Target, a cation transporter from an unclassified Pseudoclavibacter (possibly just one domain of it): MPMTSANTAPSRLRLILHVPDGLPEAAEVQRLRSAVDSLPGVSAAQVRTGHMQLDGTPVVTVDYSSVGPATPVDSLTGILAAIRSILDDRVESISVDQDPAK

Starting binder, an antibody Fv: VH: EVQLQQSGAELVKPGASVKLSCKASGYTFTKYYMHWVKQRPGRGLEWIGRIYIEKDITKYNEKFKSKATLTVDKPSSTAYMQLSSLTSEDSAVYYCARGSMFSGSDDEYWGQGTTLTVSS VL: QAVVTQESALTTSPGETVTLTCRSSTGAITLLSFLNWVQEKPDHLFTGLIGGTIFRAPGVPARFSGSLIGNKAALTITGAQTEDEAIYFCALRVNGQWVFGGGTKLTVL

In silico complex, binder last:
């Protein structure tokens, strides 16, 4: 059986931000991406808007990779601070996208 | 300087309605949520609901959906809460609190409270 | 219906470290939870201290810190001062609703 533990040790994390009162403006999305991408240990930040497949809830996804000795979890505090600074009360909840190859 | 100035104390009879006000100053009123909170002695704090002022979108604690109505008047930067069908259980201090109430990025601001007494 | 539980009262002395806790009936509190700490001083003076379990609000003294201890949220005051005598509430967002704990009365003697 192929061992995939190195392939299941993620260098990337996706946060799903539920924003039921509506999607943020494009400028806010760009500010969030820039803030996340500027954090120590973070690279390849992507911030996108969308809707949950099941119920249509507006969402913002924040994807990022870790660099150097950091893991994505090591940067999580900085990511959460940026989210709270830019989107504030509009975020009702945050979930982590599960990757079955992890 | 951010301020939330609430209306004065109210003494009302059971069955009546009351409209409490919260006048905001020192910031852009429409950029923030306004929350309302109930405090009774010995019973702690209860979240009543909030209004997203920019989009006029409300959300209520289920316990208060038939009791409270949240509105705003944008030109006067004033938030309102109407409480209907008053009973003695509605006697409390009521607070408004600005929109970043649960954020770590901006200061949370509370009004001074309005005391409501429902007495027969 | 979610229940948020705090100590009813705690006593400390100036210069000591004290930790207040906040537990949810709905499960563990994590970094992804929306949990805040609010201070009430006499004359209904409310100050937001901590947002998002760990993030100190601007202007809040550094002696206040938020953390996670096991499945609970914690507010720690390192080097308590007499002006820290107050009631401390935690608030947790559950299913789009905010639920307050009962509050902890902190006495500083």
């Amino acid at each position: 059986m192929p061992m995939t533990s190195a392939n299941t040790a993620p260098s990337r994390l996706r946060l799903i931000l539920h924003v039921p009162d509506g999607l943020p403006e494009a400028a806010e999305v760009q500010r969030l991406r820039s803030a996340v991408d500027s954090l120590p240990g973070v690279s390849a930040a992507q911030v996108r808007t969308g809707h949950m497949q099941l119920d249509g809830t507006p969402v913002v996804t924040v994807d990022y990779s870790s660099v150097g000795p950091a893991t994505p979890v090591d940067s999580l505090t900085g990511i959460l601070a940026a989210i709270r600074s830019i989107l504030d009360d509009r975020v009702e909840s945050i979930s982590v996208d599960q990757d079955p190859a992890k | 300087e951010v301020q939330l100035q609430q209306s004065g104390a109210e003494l009302v009879k059971p069955g009546a309605s009351v409209k409490l006000s919260c006048k905001a100053s020192g910031y852009t009123f429409t950029k923030y949520y306004m929350h309302w909170v109930k405090q009774r002695p010995g019973r702690g704090l209860e979240w009543i609901g909030r209004i997203y002022i920019e989009k006029d979108i409300t959300k209520y604690n289920e316990k208060f959906k038939s009791k409270a109505t949240l509105t705003v008047d944008k030109p006067s930067s004033t938030a309102y809460m109407q409480l209907s069908s008053l009973t003695s259980e509605d006697s409390a201090v009521y607070y408004c609190a600005r929109g970043s109430m649960f954020s770590g990025s901006d200061d949370e601001y509370w009004g001074q409270g309005t005391t409501l007494t429902v007495s027969s | 219906q979610a229940v948020v539980t705090q100590e009813s009262a705690l006593t400390t002395s100036p210069g000591e470290t004290v930790t207040l806790t906040c537990r949810s009936s709905t499960g563990a509190i994590t970094l992804l939870s929306f949990l805040n700490w609010v201070q009430e001083k006499p004359d209904h003076l409310f100050t937001g201290l901590i947002g998002g379990t760990i993030f100190r609000a601007p202007g809040v003294p550094a002696r206040f810190s938020g953390s996670l201890i096991g499945n609970k949220a914690a507010l720690t005051i390192t080097g308590a001062q007499t002006e820290d005598e107050a009631i401390y509430f935690c608030a947790l967002r559950v299913n789009g609703q905010w639920v307050f704990g009962g509050g902890t009365k902190l006495t500083v003697l």

The site combines helical residues (Leu76, Thr77, Leu80, Ala81, Arg84), strand residues (Leu15, Glu92 to Val96) and loops (Asp21, Gly22, Asp88 to Val91). Binder residues are marked VH or VL, and unmarked residues belong to the target. Numbering is sequential along each chain.

All structures and binding outcomes here are computed, not measured. Each mutant is compared with the parent sequence, the best design up to that point.

## Mutant 1

Would swapping the parent sequence for VH R50K/VL L31E improve predicted binding? No, it is a large setback. VH Arg50 forms a salt bridge with Asp21 that lysine fails to keep, and VH Lys59 loses its bridge to Glu92. VL Leu31 rests against Leu76 and Leu80, whereas glutamate only grazes Leu80, probably a poor fit for that nonpolar patch.

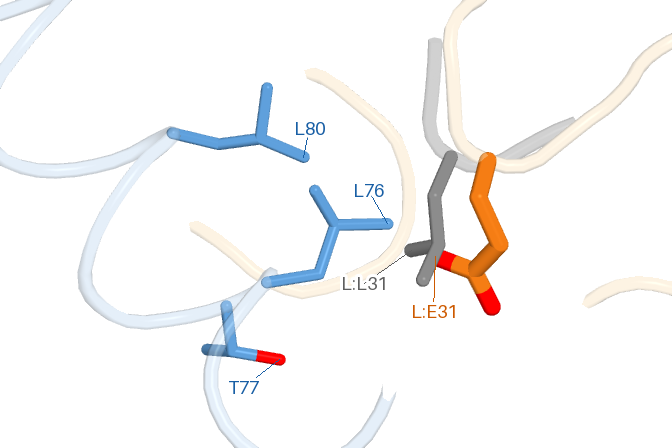
VL L31E near Leu76, Thr77 and Leu80, with the old side chain gray, the new one orange and target residues blue. Each close-up shows one of several predicted models, with close polar atoms joined by dashes; the text goes by what most predictions agree on, which may be fewer bonds.

## Mutant 2

True or false: VL F34E/G96H is predicted to bind less tightly than the parent sequence. True, far less tightly. VL Phe34 lies across Val91 to Ile94, and VL Gly96 brushes Glu92. The mutant cannot be placed reliably, so its contacts are unknown, though an acid beside Glu92 is a plausible liability.

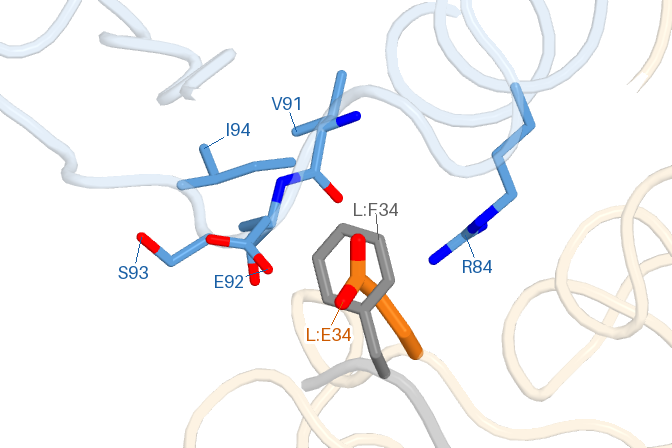
VL F34E with Arg84 and Val91 to Ile94.

## Mutant 3

If the binder carried VL L31V/G52D, would its modelled binding get stronger? No, it would weaken. Aspartate at VL 52 gains a salt bridge with Arg84, which glycine hardly reaches. The shorter valine at VL 31 keeps Leu80 but loses Leu76. The new bridge evidently does not cover the pair's costs.

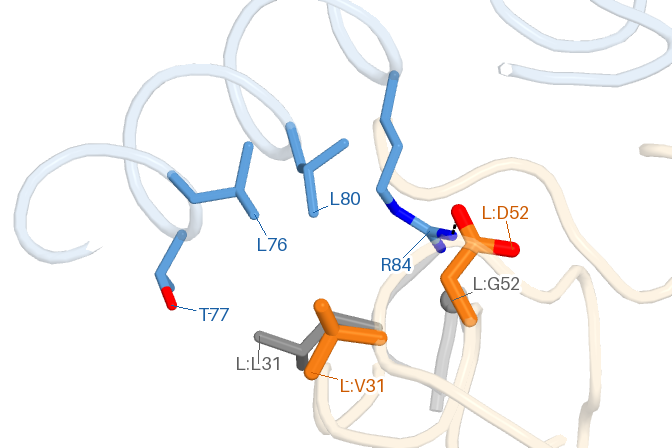
VL L31V/G52D with Leu76, Thr77, Leu80 and Arg84.

## Mutant 4

Is predicted binding lower or higher after VH G99E/VL G52D? Lower. The bridge to Arg84 appears again, but glutamate at VH 99 puts a negative charge near Asp89, which glycine only skims. Repulsion is a likely cost, although VL G52D, shared with the previous mutant, may itself be harmful.

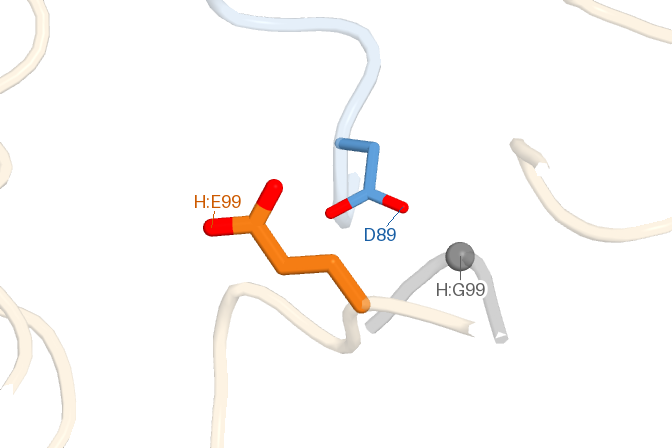
VH G99E near Asp89, with the old binder overlaid on the new pose.

## Mutant 5

Does VH G99S/VL R93I strengthen computed binding? No, binding gets weaker. In CDR-L3, VL Arg93 hydrogen-bonds to the Val91 backbone and leans on Glu92. Isoleucine, with no side-chain donor, holds neither. Serine at VH 99 stays as marginal to Asp89 as glycine, so the missing arginine is the likelier cause.

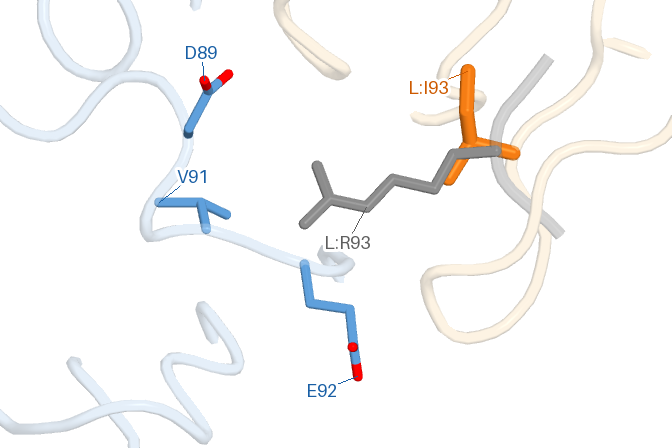
VL R93I with Asp89, Val91 and Glu92.

## Mutant 6

What verdict would you give VH M101S/D106Q for predicted binding? Favourable; binding goes up. In CDR-H3, VH Asp106 sits close to the like-charged Asp88, while neutral glutamine makes no lasting contact. VH 101 trades a faint touch on Asp89 for one on Arg84. Relief of repulsion may explain the gain, though neither edit is tested alone. Both are carried forward in the new parent sequence.

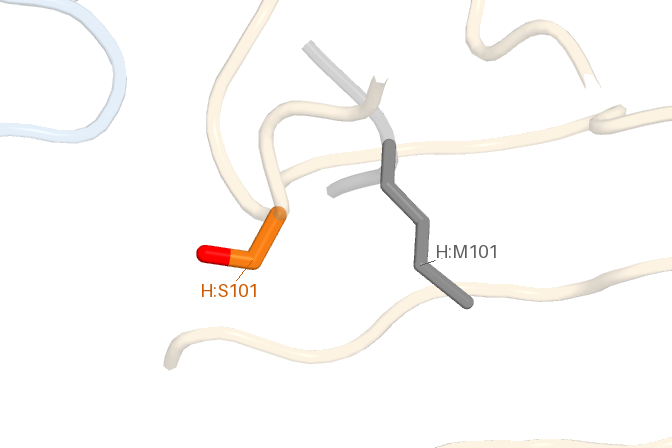
VH M101S, with the old binder overlaid on the new pose and no target residue near enough to draw.

## Mutant 7

Would VL I54G/R93L be a predicted improvement on the parent sequence? No, it is a major setback. Leucine at VL 93 still touches Glu92 but cannot make arginine's hydrogen bonds to the Val91 and Glu92 backbone. Glycine at VL 54 gives up isoleucine's contact with Thr77, and VL Phe55 slips off Arg84. A new bridge from VH Arg50 to Glu92 does not compensate.

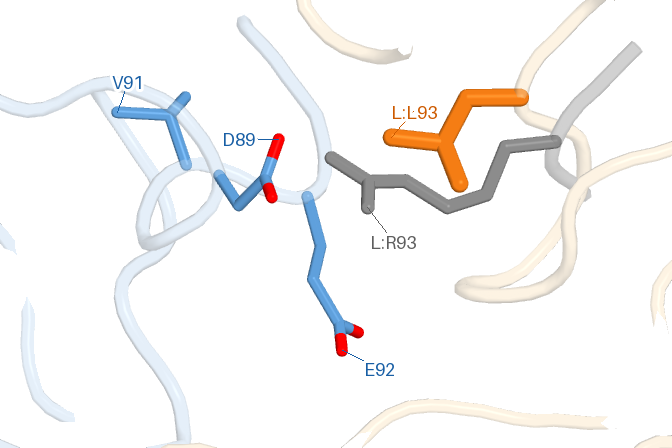
VL R93L with Asp89, Val91 and Glu92.

## Mutant 8

True or false: VH F102L/VL G51S binds less tightly in the model than the parent sequence. False; binding is roughly equal. Leucine at VH 102 drops phenylalanine's packing against Arg84, while serine at framework position VL 51 turns a slight contact with Arg84 into a hydrogen bond. The changes may cancel, or both may matter little.

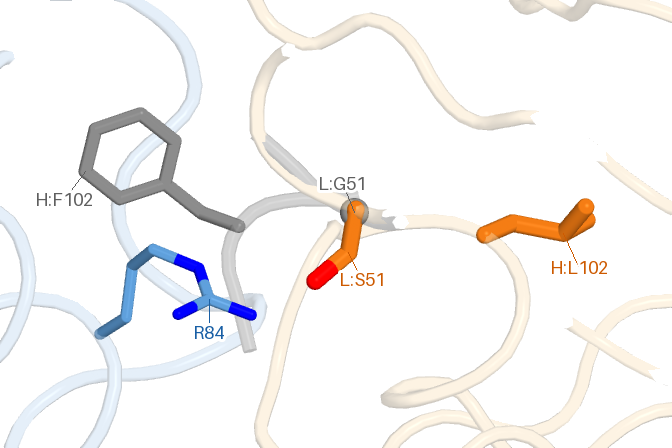
VH F102L/VL G51S around Arg84, with the old binder overlaid on the new pose.

## Mutant 9

With VH Y33D/I57N, would binding be expected to get stronger? No, it would weaken sharply. VH Tyr33 hydrogen-bonds to Asp21 and stacks against Asp89 and Arg90. Aspartate keeps only Asp89, and probably repels it. At VH 57, asparagine replaces packing on Asp21 with a hydrogen bond to its backbone, but VH Lys55 loses its own bond there, and VL Leu31 leaves Leu76.

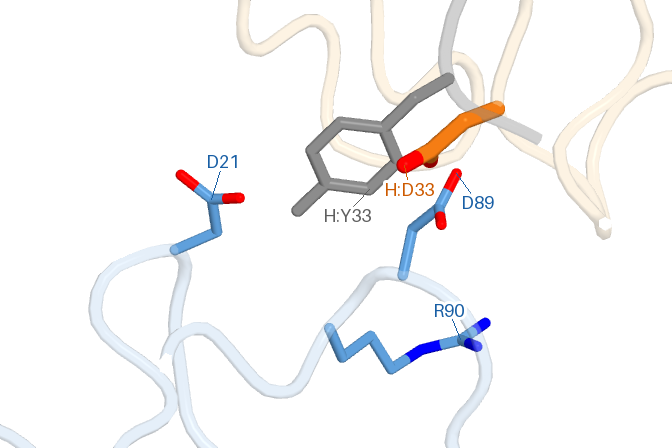
VH Y33D with Asp21, Asp89 and Arg90.

## Mutant 10

Is modelled binding lower or higher after VH S100D/VL F34E? Much lower. The edits put acids in place of VH Ser100, which hydrogen-bonds to Asp88, and VL Phe34, which covers the strand. No trustworthy pose emerges. Both mutants containing VL F34E behave this way, which casts suspicion on that edit without isolating it.

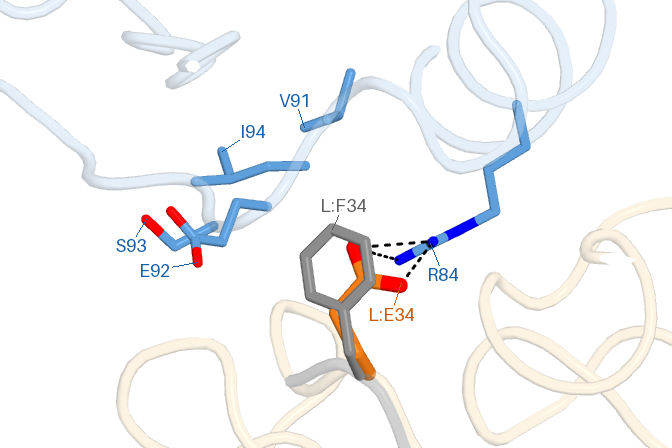
VL F34E with Arg84, Val91, Glu92, Ser93 and Ile94.

## Mutant 11

Does VH G104A/VL G96L strengthen predicted binding? No, it weakens it. Leucine at VL 96 presses on Glu92, which glycine scarcely meets, and alanine at VH 104 just reaches Arg84. VL Leu31 loses Leu76. These small shifts do not clearly explain the decline; the loops may miss the flexibility of glycine.

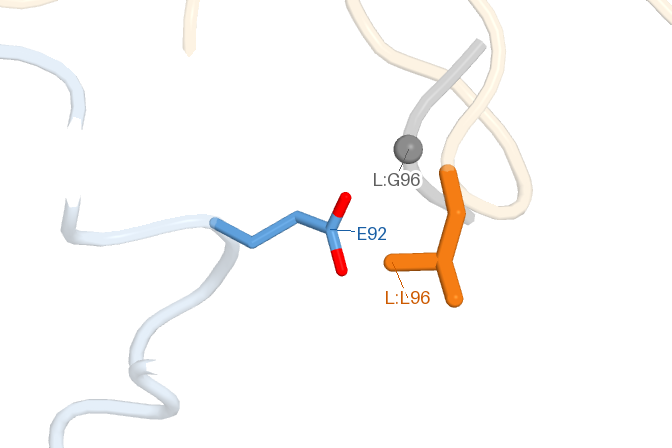
VL G96L beside Glu92.

## Mutant 12

How would you rate VH S100G/S103R for computed binding? Neutral; binding is flat. VH 100 exchanges serine's hydrogen bond to Asp88 for one from its backbone to Asp89. Arginine at VH 103, like serine, finds no steady partner. VL Gly96 gains a backbone bond to Glu92 and VL Leu31 loses Leu76, so the trades seem to balance.

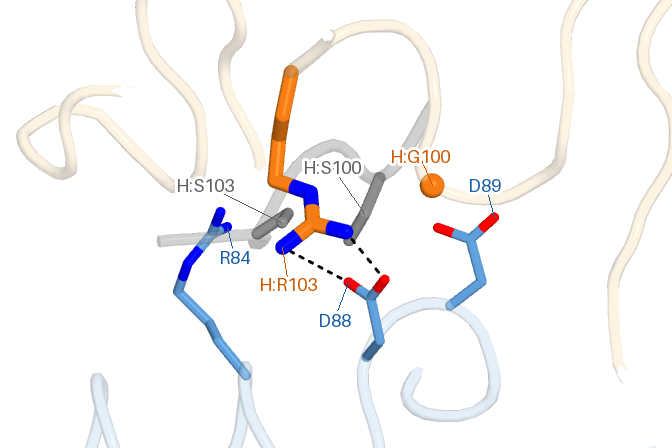
VH S100G/S103R with Arg84, Asp88 and Asp89.

## Mutant 13

Would replacing the parent sequence with VH I57Y/VL F55N improve modelled binding? No, it is a setback. VL Phe55 spreads over Thr77, Leu80, Ala81 and Arg84, while the smaller, polar asparagine only brushes the last two. Tyrosine at VH 57 keeps isoleucine's contact with Asp21, though VH Lys55 loses its bond there. Uncovering the helix is probably the larger cost.

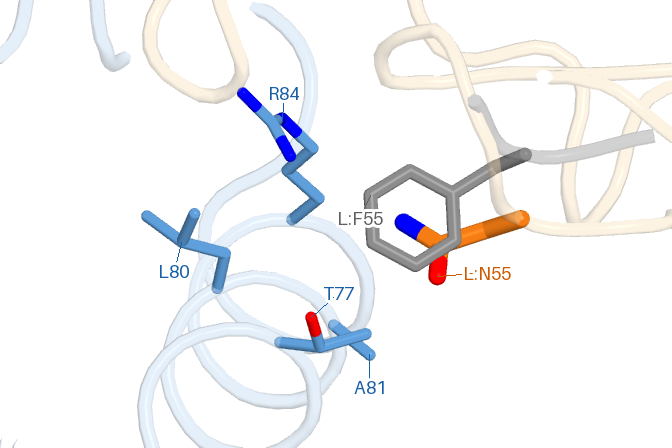
VL F55N with Thr77, Leu80, Ala81 and Arg84.

## Mutant 14

True or false: VH F102L/G104N is expected to bind less tightly than the parent sequence. False; the two are about level. VH 102 again loses its packing on Arg84, now grazing Asp89, and asparagine at VH 104 adds only a faint touch on Arg84. With no substantial replacement contact, the phenylalanine looks dispensable.

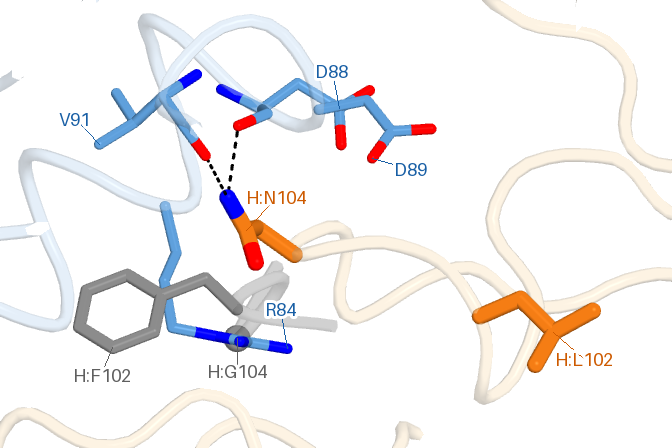
VH F102L/G104N with Arg84, Asp88, Asp89 and Val91, the old binder overlaid on the new pose.

## Mutant 15

If the binder carried VH Y52W/G104E, would predicted binding get stronger? No, it would weaken. Tryptophan at VH 52 meets Asp21 and Arg90 just as tyrosine does, and VH 104 still has no stable contact. VL Gly96 gains a backbone bond to Glu92, but VH Lys55 loses Asp21 and VL Leu31 loses Leu76. The bigger ring may disturb its neighbours, or the added acid may suit this acidic site poorly.

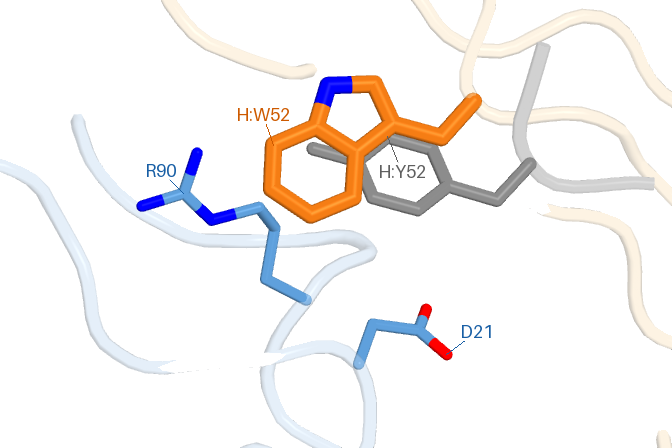
VH Y52W with Asp21 and Arg90.

## Mutant 16

Is computed binding lower or higher after VH Y32R/S103H? Neither; it is essentially the same. Arginine at VH 32 forms a salt bridge with Asp88, which tyrosine hardly touches, and histidine brings VH 103 against Arg84. The added contacts do not account for the flat result, though exposed salt bridges often yield little because water competes for both charges.

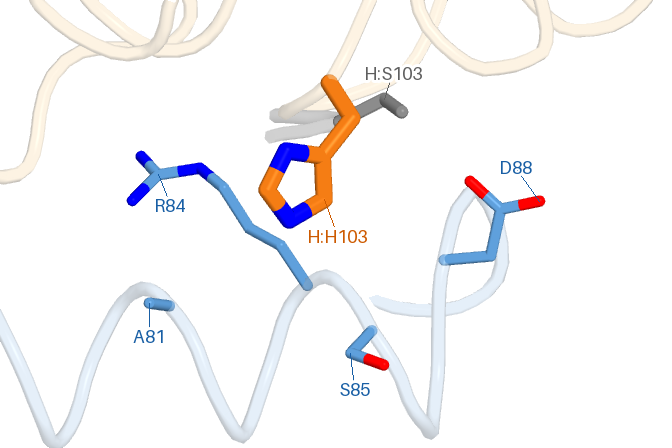
VH S103H with Ala81, Arg84, Ser85 and Asp88.

## Mutant 17

Does VH Y32S/VL F34I strengthen binding in the model? Yes, it does. Isoleucine at VL 34 keeps Val91 and Glu92 but releases Ser93 and Ile94, and VL Leu32 leaves Leu80. Serine at VH 32 gives up a marginal touch on Asp88, while VH Ser103 and VH Ser105 gain hydrogen bonds to it. Smaller side chains may let CDR-H3 settle better, but the credit cannot be split. Both edits join the parent sequence.

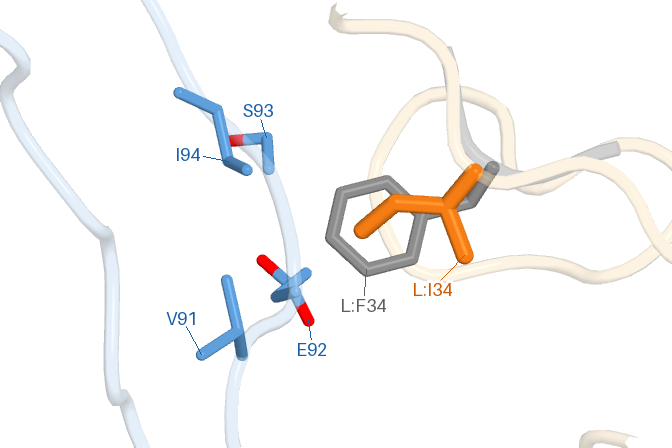
VL F34I with Val91, Glu92, Ser93 and Ile94.

## Mutant 18

What is your verdict on VL I34R/G96N for predicted binding? Unfavourable; binding goes down. In place of isoleucine's packing, arginine at VL 34 bridges to Asp88 and bonds to the Asp88 and Val91 backbone, but sits near the positive Arg84. Asparagine at VL 96 adds packing and a backbone bond to Glu92, and VL Leu32 regains Leu80. However, VH Lys59 loses Glu92, VH Ser105 loses Asp88 and VL Arg93 loses Val91. The new contacts appear to displace more useful ones.

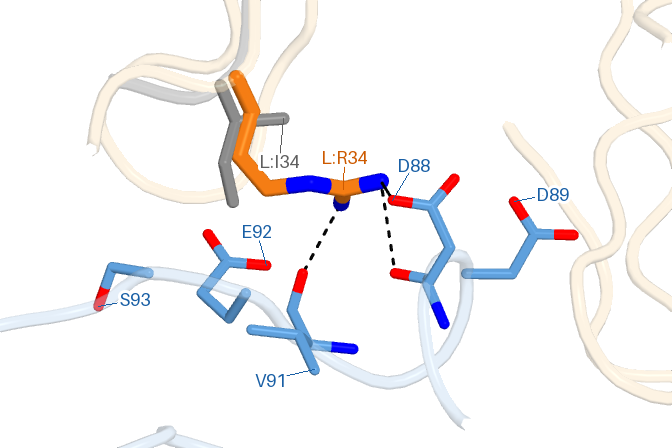
VL I34R with Asp88, Asp89, Val91, Glu92 and Ser93.

## What the target wants

The best design is mutant 17, carrying VH Y32S/M101S/D106Q and VL F34I. It is predicted to bind far better than the start, with a confidently modelled interface.

Final sequence: VH: EVQLQQSGAELVKPGASVKLSCKASGYTFTKSYMHWVKQRPGRGLEWIGRIYIEKDITKYNEKFKSKATLTVDKPSSTAYMQLSSLTSEDSAVYYCARGSSFSGSQDEYWGQGTTLTVSS VL: QAVVTQESALTTSPGETVTLTCRSSTGAITLLSILNWVQEKPDHLFTGLIGGTIFRAPGVPARFSGSLIGNKAALTITGAQTEDEAIYFCALRVNGQWVFGGGTKLTVL

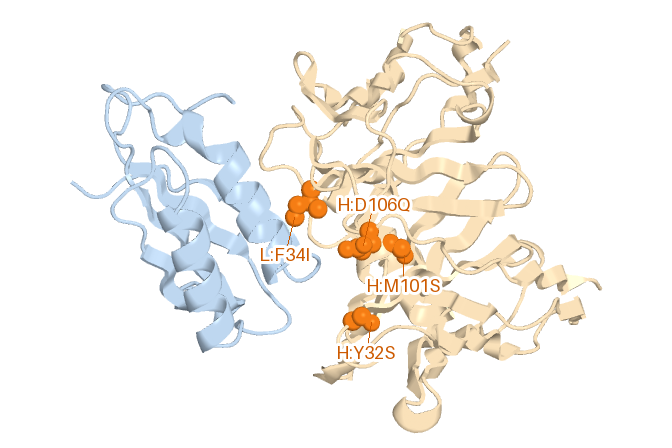
The final complex, with the target pale blue, the binder pale orange and side chains that differ from the start as orange spheres.

Because the edits come in pairs, preferences at single positions are inferences. Around the acidic residues, the predictions favor hydrogen-bond donors and well-placed positive charges. Asp21 is held by VH Tyr33, Arg50 and Lys55, with VH Tyr52 and Ile57 packed alongside. VH Lys59 pairs with Glu92, VL Arg93 bonds to the Asp89 and Val91 backbone, and the small hydroxyl side chains of VH Ser103 and Ser105 serve Asp88.

Along the helix and strand, the predictions favor nonpolar side chains: an aromatic ring at VL 55 over Thr77 to Arg84, leucine at VL 32 against Leu76 and Ile94, and isoleucine at VL 34 against Val91 and Glu92. VH 102 and 103 tolerate some variation.

The changes to avoid are acids near Asp88, Asp89 or Glu92, either charge at VL 34, nonpolar replacements for VL Arg93, and a small polar residue at VL 55. An extra salt bridge is not enough on its own: no mutant that adds one is predicted to beat its parent sequence.